# Tuning a minibinder against an archaeal multi-ubiquitin domain protein

The target is a multi-ubiquitin domain-containing protein from Archaea, and the sequence used here may be just one domain of it. Its binding site lies mostly on beta strands, with some help from loops.

Target sequence: MQIENEQCTRHFNIFVNARRHSWEDKTINYSQVVDLAFPPPHGPNEVFTVQYSRGPKENREGTLVEGQEVEIKSGMVFDVTRTDKS

Starting binder, a helical minibinder of 93 residues: QSVIELIKEIIEIIKEAIALLKELGEEGDDDDEFKILAEMLRNLYRDFVREVERFKGGRYDPAEMLETLENYRDRAENIKAMLEARRRRRRRQ

Computed backbone of the complex, before any changes:
């Protein structure tokens, strides 16, 4: 039986701070989302809060923290805010 | 650019985006992306109002506040631009 491998090349359309991004992996991590929202370099005292919505069924919304990753789906929305805790 | 001027600009962009949503909705636009953009604009407006209230209620660094507000302006402009692109696509049919 030939199983479709087209799913391995799927592009997900996500939104990060209201900008559309094409993403080829089924997961995205904290650093990747932050970099899409605020291209590096970042200052040492900058702290980023990443919130998401419209995620997959088991994880529709939440907060993404450093060291974590989440599965995505097309239409997923990320909101990234910057704070300075110096 | 002053904080007050930037706040007024953001409000105007949001008002323009709301008008586009209404126009498109009256023309029957209702697919998933349209609903996503509507939700994003509602959330943006809610968060923006909350941020302005925080500014009025506390101490702030004007430079940090301007950077925060510039982010809201960029996001509002992006939503508006996507709504404008949707209107252009519908009108070309």
């Amino acid at each position: 039986m030939q199983i479709e491998n087209e799913q391995c090349t799927r592009h997900f359309n996500i939104f990060v701070n209201a900008r559309r991004h094409s993403w080829e992996d089924k997961t995205i991590n904290y650093s990747q989302v932050v970099d899409l929202a605020f291209p590096p370099p970042h200052g040492p005292n900058e702290v980023f809060t990443v919130q998401y919505s419209r995620g997959p069924k088991e994880n529709r919304e939440g907060t993404l923290v450093e060291g974590q990753e989440v599965e995505i789906k097309s239409g997923m929305v990320f909101d990234v805010t910057r704070t300075d805790k110096s | 650019q002053s904080v007050i001027e930037l706040i007024k600009e953001i409000i105007e962009i949001i008002k323009e985006a709301i008008a586009l949503l209404k126009e498109l909705g009256e023309e029957g636009d209702d697919d998933d992306e349209f609903k996503i953009l509507a939700e994003m604009l509602r959330n943006l407006y809610r968060d923006f109002v909350r941020e302005v209230e925080r500014f009025k209620g506390g101490r702030y660094d004007p430079a940090e506040m301007l950077e925060t507000l510039e982010n809201y302006r960029d996001r509002a402009e992006n939503i508006k631009a996507m709504l404008e692109a949707r209107r252009r696509r519908r009108r070309r049919q």

On the target, F15, A18 and V77 form a nonpolar patch, with charged R20, R54, D79 and R82 around it. The binder's second helix brings I36 and M40 to the patch, and its third adds N78, I79 and M82. Salt bridges join binder E33, E39, E67 and R75 to target R20, R54, R82 and D79, respectively.

Each variant makes swaps in the binder and is compared with the running best, initially the starting design. All structures and binding effects here come from computation rather than measurement.

## 1. What do E39->H and M40->L do?

This variant is predicted to bind far worse. Binder H39 hydrogen-bonds to target S53 and lies against R54 and V77, but gives up the glutamate's salt bridge to R54. Binder L40 keeps target A18 and V77 yet no longer reaches F15, and the pose shifts. Either loss could be responsible.

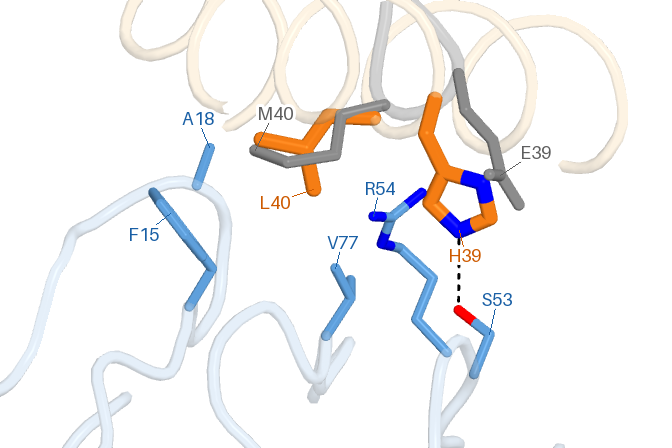
E39->H and M40->L near target F15, A18, S53, R54 and V77, with old side chains gray, new ones orange and target residues blue. In every panel, a dashed line is a polar contact in that particular model; the text goes by what most predictions agree on, which may be fewer bonds.

## 2. How do M40->I and R75->N fare?

The pair gives a predicted loss. Binder I40 meets the same target residues as methionine did: F15, A18 and V77. Binder N75 stays against target N17 and A18, but a short, neutral amide cannot form arginine's salt bridge to D79. That is the likelier cost, though isoleucine's shape may matter too.

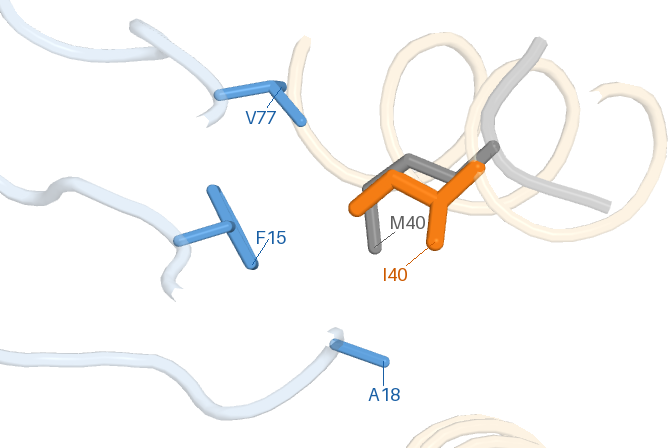
M40->I beside target F15, A18 and V77.

## 3. What about K35->M with I79->L?

The modelled interface deteriorates. Binder K35 had no stable partner, and methionine only grazes target R54. Moving the side-chain branch at binder position 79 loosens the fit against target A18, while binder E33 loses its salt bridge to target R20. Little is gained to offset either change.

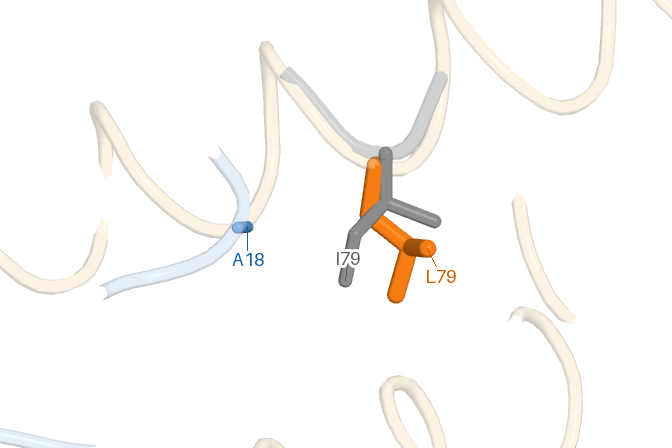
I79->L next to target A18.

## 4. What happens with E33->Q and E39->Q?

The result is a large predicted loss, with no reliable placement of the binder. Glutamine has roughly glutamate's shape without its charge, so the salt bridges to target R20 and R54 are both ruled out. The variant cannot tell us whether one matters more.

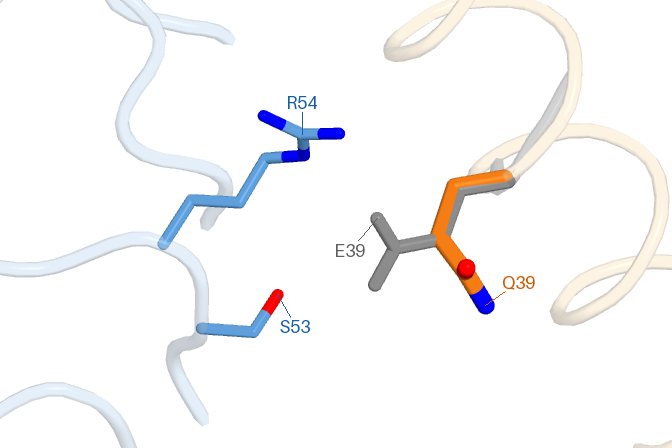
E39->Q near target S53 and R54, with the variant overlaid on the earlier pose.

## 5. Where do N71->Q and M82->Y lead?

This variant outperforms the start in silico, and both swaps enter the running best. Binder N71 only brushed target N17 and F38, whereas the longer glutamine rests against F38 and R82 and hydrogen-bonds to R82's backbone.

Binder Y82 keeps methionine's contact with target F15, adds R20 and hydrogen-bonds to R20's backbone. A ring with a polar tip plausibly suits this edge of the nonpolar patch, but the swaps share the credit.

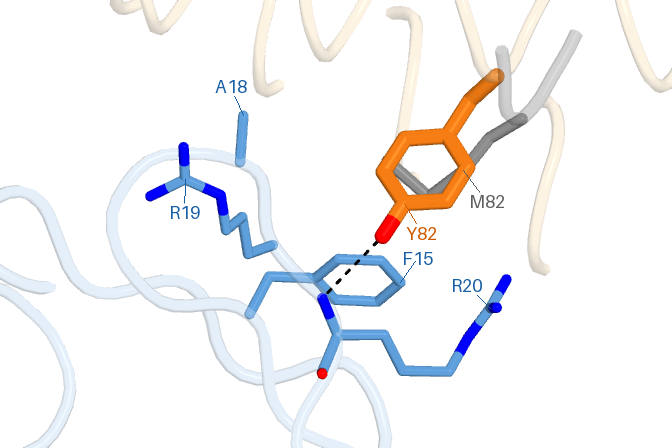
M82->Y among target F15, A18, R19 and R20.

## 6. What comes of I36->L and N43->W?

Together they are predicted to weaken binding greatly. Binder L36 retains target F15, R54 and G75. Binder W43 replaces asparagine's hydrogen bond to target S53 with bulk against S53, V77 and D79. Elsewhere, binder R75 gains hydrogen bonds and E39 loses its close fit against target R54. Tryptophan may crowd a polar spot, though the contacts do not clearly explain so large a drop.

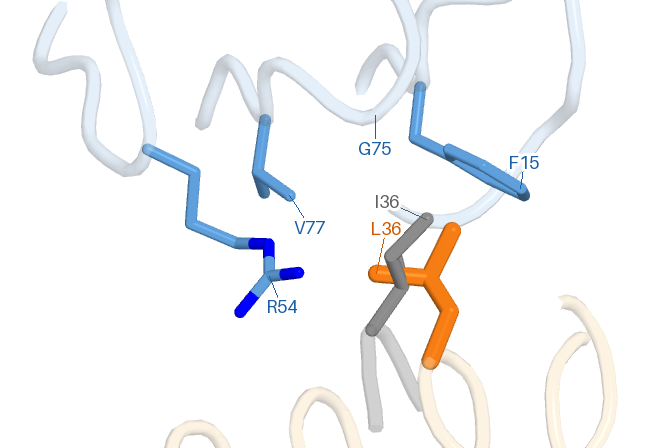
I36->L beside target F15, R54, G75 and V77.

## 7. How does the binder respond to M40->F and Y82->K?

It underperforms badly in silico, and its position on the target becomes uncertain. Binder M40 and Y82 both lay against target F15. A rigid phenylalanine may not fit where methionine did, and lysine would bring positive charge near target R20, but neither idea can be checked without a trustworthy pose.

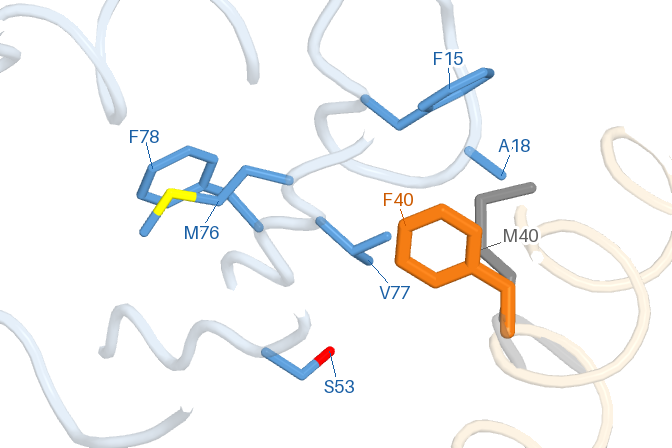
M40->F overlaid on the earlier pose, near target F15, A18, S53, M76, V77 and F78.

## 8. What is the effect of E67->R and Y82->Q?

Predicted binding is about unchanged, so the running best stays. Reversing the charge at binder position 67 trades a salt bridge to target R82 for one to D84. Binder Q82 leaves target F15 and R20 and hydrogen-bonds to the A18 backbone. Binder D74 now pairs with target R19, while binder R75 exchanges target D79 for hydrogen bonds to T81 and the V80 backbone. The gains and losses may simply cancel.

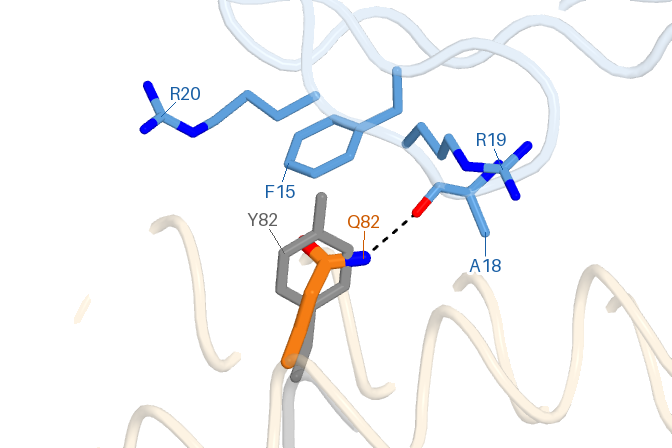
Y82->Q among target F15, A18, R19 and R20.

## 9. What do E33->F and E67->I bring?

The modelled interface deteriorates sharply. Binder F33 finds target F15 but forfeits the salt bridge to R20. Binder I67 makes only glancing contact with target R82, glutamate's former partner. Nonpolar side chains appear to be poor replacements at one or both of these charged spots.

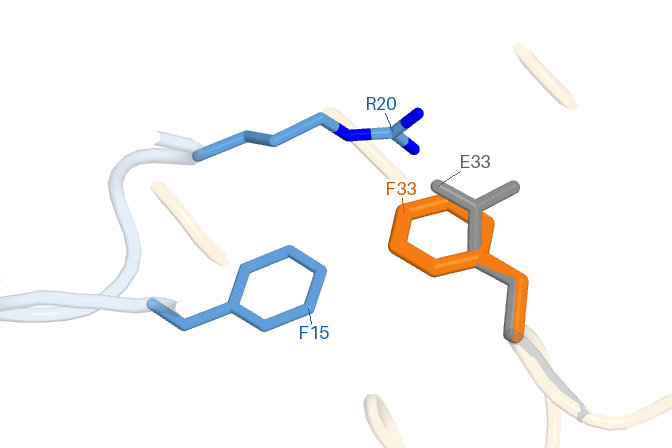
E33->F near target F15 and R20.

## 10. How do I36->T and Y82->F play out?

This combination is predicted to bind much worse. Binder T36 stays against target F15 and R54 and hydrogen-bonds to R54, but loses G75. Binder F82 keeps target F15 and R20, yet without tyrosine's hydroxyl the hydrogen bond to R20's backbone disappears. These modest changes do not fully account for the drop.

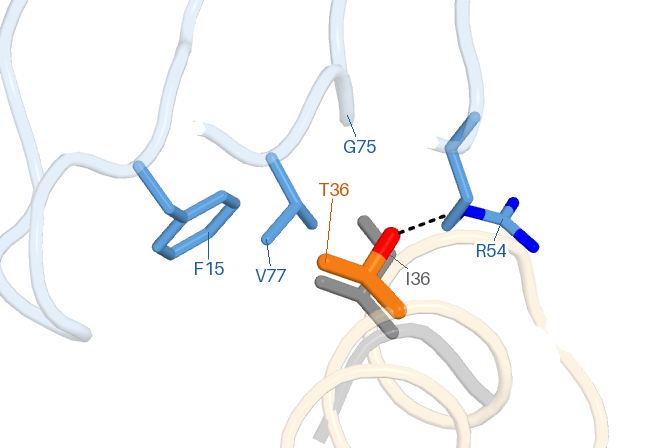
I36->T beside target F15, R54, G75 and V77.

## 11. What follows from E33->A and E67->T?

The variant underperforms in silico. Binder A33 has no lasting contact with the target, and T67 scarcely reaches target R82. The salt bridges to target R20 and R82 vanish with nothing in their place, which probably explains the loss.

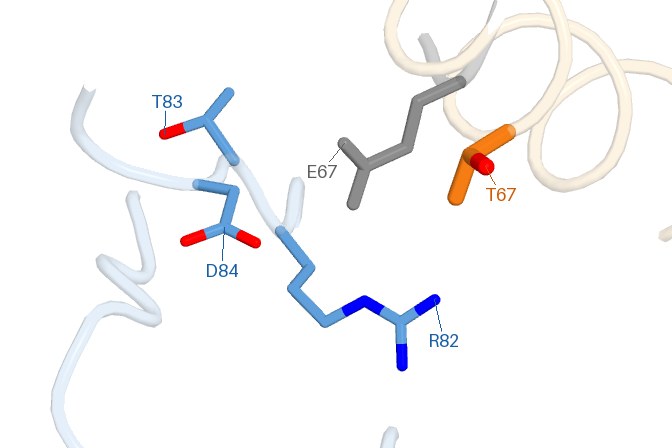
E67->T near target R82, T83 and D84.

## 12. What changes with E64->V and I79->V?

A large predicted loss follows. Binder E64 rested against target T83, whereas valine only skims D84. Binder V79, a carbon smaller than isoleucine, hardly meets target A18. Leucine loosened the same contact, suggesting that isoleucine's shape fits best, although neither replacement is tested alone.

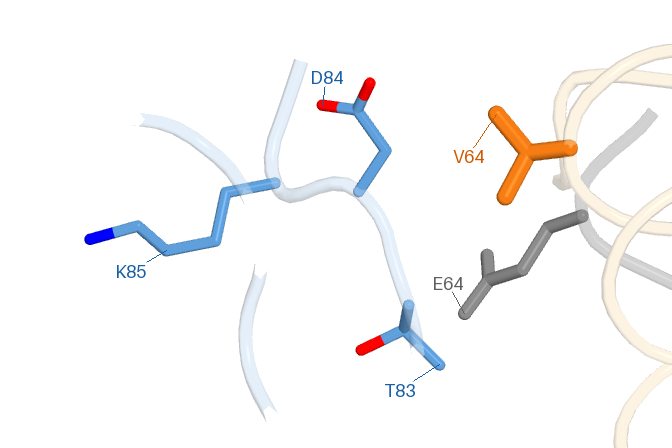
E64->V near target T83, D84 and K85.

## 13. Where do I36->K and E67->Y leave the design?

It is predicted to bind far worse, and no convincing pose emerges. Lysine would put a positive charge between target F15 and the already positive R54, while tyrosine cannot keep the salt bridge to target R82. Both are plausible costs, but there are no dependable contacts to inspect.

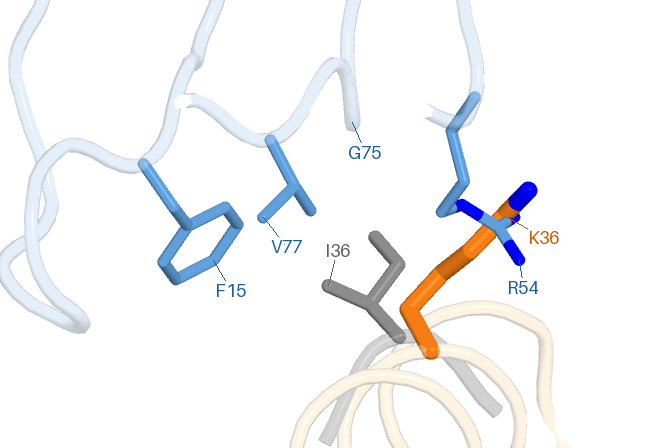
I36->K overlaid on the earlier pose, near target F15, R54, G75 and V77.

## 14. How about E33->Y with Q71->D?

These swaps are predicted to weaken binding substantially. Binder Y33 touches target F15 and hydrogen-bonds to R20 in place of the salt bridge. Binder D71 gains a salt bridge to target R82 but loses glutamine's hold on F38 and the R82 backbone. New hydrogen bonds from binder E39 and N43 apparently do not compensate.

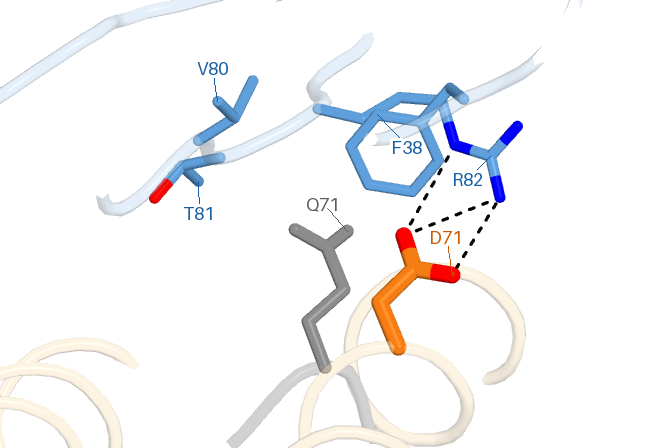
Q71->D near target F38, V80, T81 and R82.

## 15. What do E39->Y and Q71->D do together?

The outcome is a steep predicted loss, with the binding pose left in doubt. Tyrosine rules out binder E39's salt bridge to target R54 and adds considerable bulk. Both variants with binder D71 fare badly, which casts suspicion on the short aspartate, but each has another swap that could be responsible.

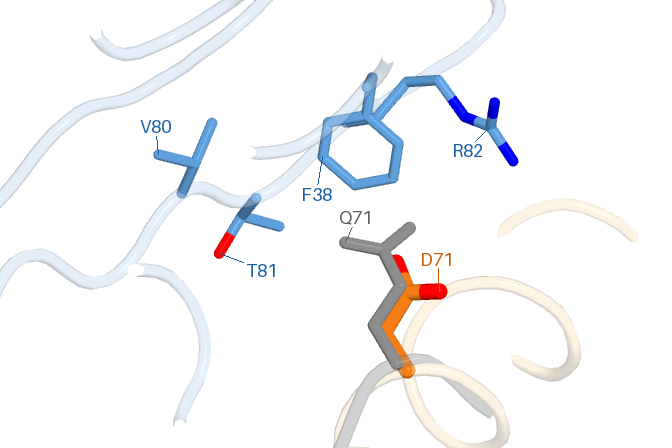
Q71->D overlaid on the earlier pose, near target F38, V80, T81 and R82.

## 16. What is the result of pairing I36->T with E39->Q?

The modelled interface improves, and both swaps are carried forward. Binder T36 lies against target F15 and G75 and hydrogen-bonds to R54 and the G75 backbone. Binder Q39 rests against target S53 and R54, and binder D32 takes over the salt bridge to R54. Binder N43 gains a hydrogen bond to target D79, and Y82 gains one to the target A18 backbone, though binder Q71 loses its backbone bond.

Each swap appeared earlier in a variant that fared far worse. Context evidently matters: here binder E33 and Y82 are intact, and target R54 still has an acidic partner.

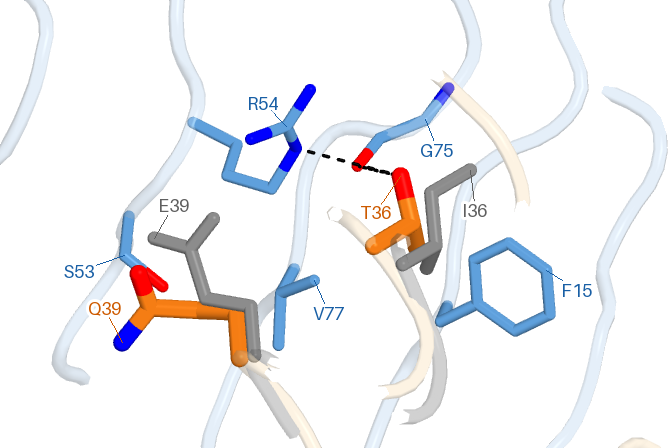
I36->T and E39->Q among target F15, S53, R54, G75 and V77.

## 17. What happens with D47->L and E67->R?

This variant is predicted to bind better and becomes the running best. Binder D47 sat close to target D79, another negative charge. Leucine removes that pairing while only lightly touching target D79 and T81. Binder E67 had by now nearly lost target R82, and arginine lies against it despite their like charges. Relief of repulsion at position 47 is an appealing explanation, but neither swap is isolated.

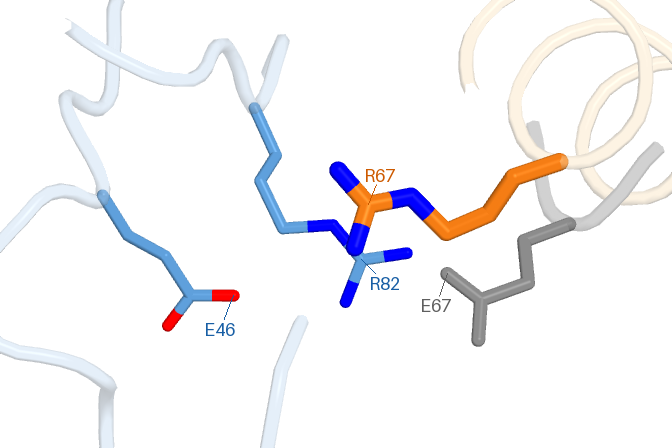
E67->R near target E46 and R82.

## What this target wants from a binder

The best design overall carries I36->T, E39->Q, D47->L, E67->R, N71->Q and M82->Y. It is predicted to bind far better than the start, with a confidently modelled interface.

Final binder: QSVIELIKEIIEIIKEAIALLKELGEEGDDDDEFKTLAQMLRNLYRLFVREVERFKGGRYDPAEMLRTLEQYRDRAENIKAYLEARRRRRRRQ

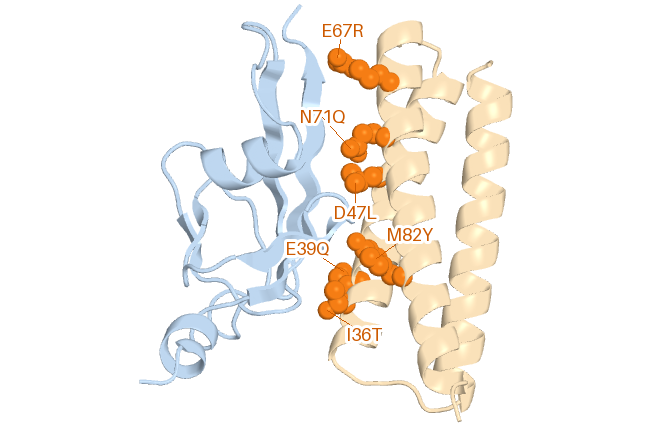
The whole final complex, with the target pale blue, the binder pale orange and side chains that differ from the start as orange spheres.

The predictions favor covering target F15, A18 and V77 with well-fitted side chains: flexible methionine at binder position 40, isoleucine at 79 and tyrosine at 82, where it also bonds to the target backbone. Glutamine at 82 is tolerated in one combination.

Around that patch, they favor polar partners. Binder E33 pairs with target R20, and every variant replacing it fares worse. Target R54 is served by binder D32, T36 and Q39 together. Binder N43 and R75 engage target D79, and binder Q71 reaches target F38. Leucine at binder position 47 and arginine at 67 are favored as a pair.

The predictions argue against bulky rings at binder positions 39, 40 and 43, lysine at 36 or 82, aspartate at 71, and an acid at 47 facing target D79. Because every swap came with a partner, these preferences are firmest for the combinations actually modelled.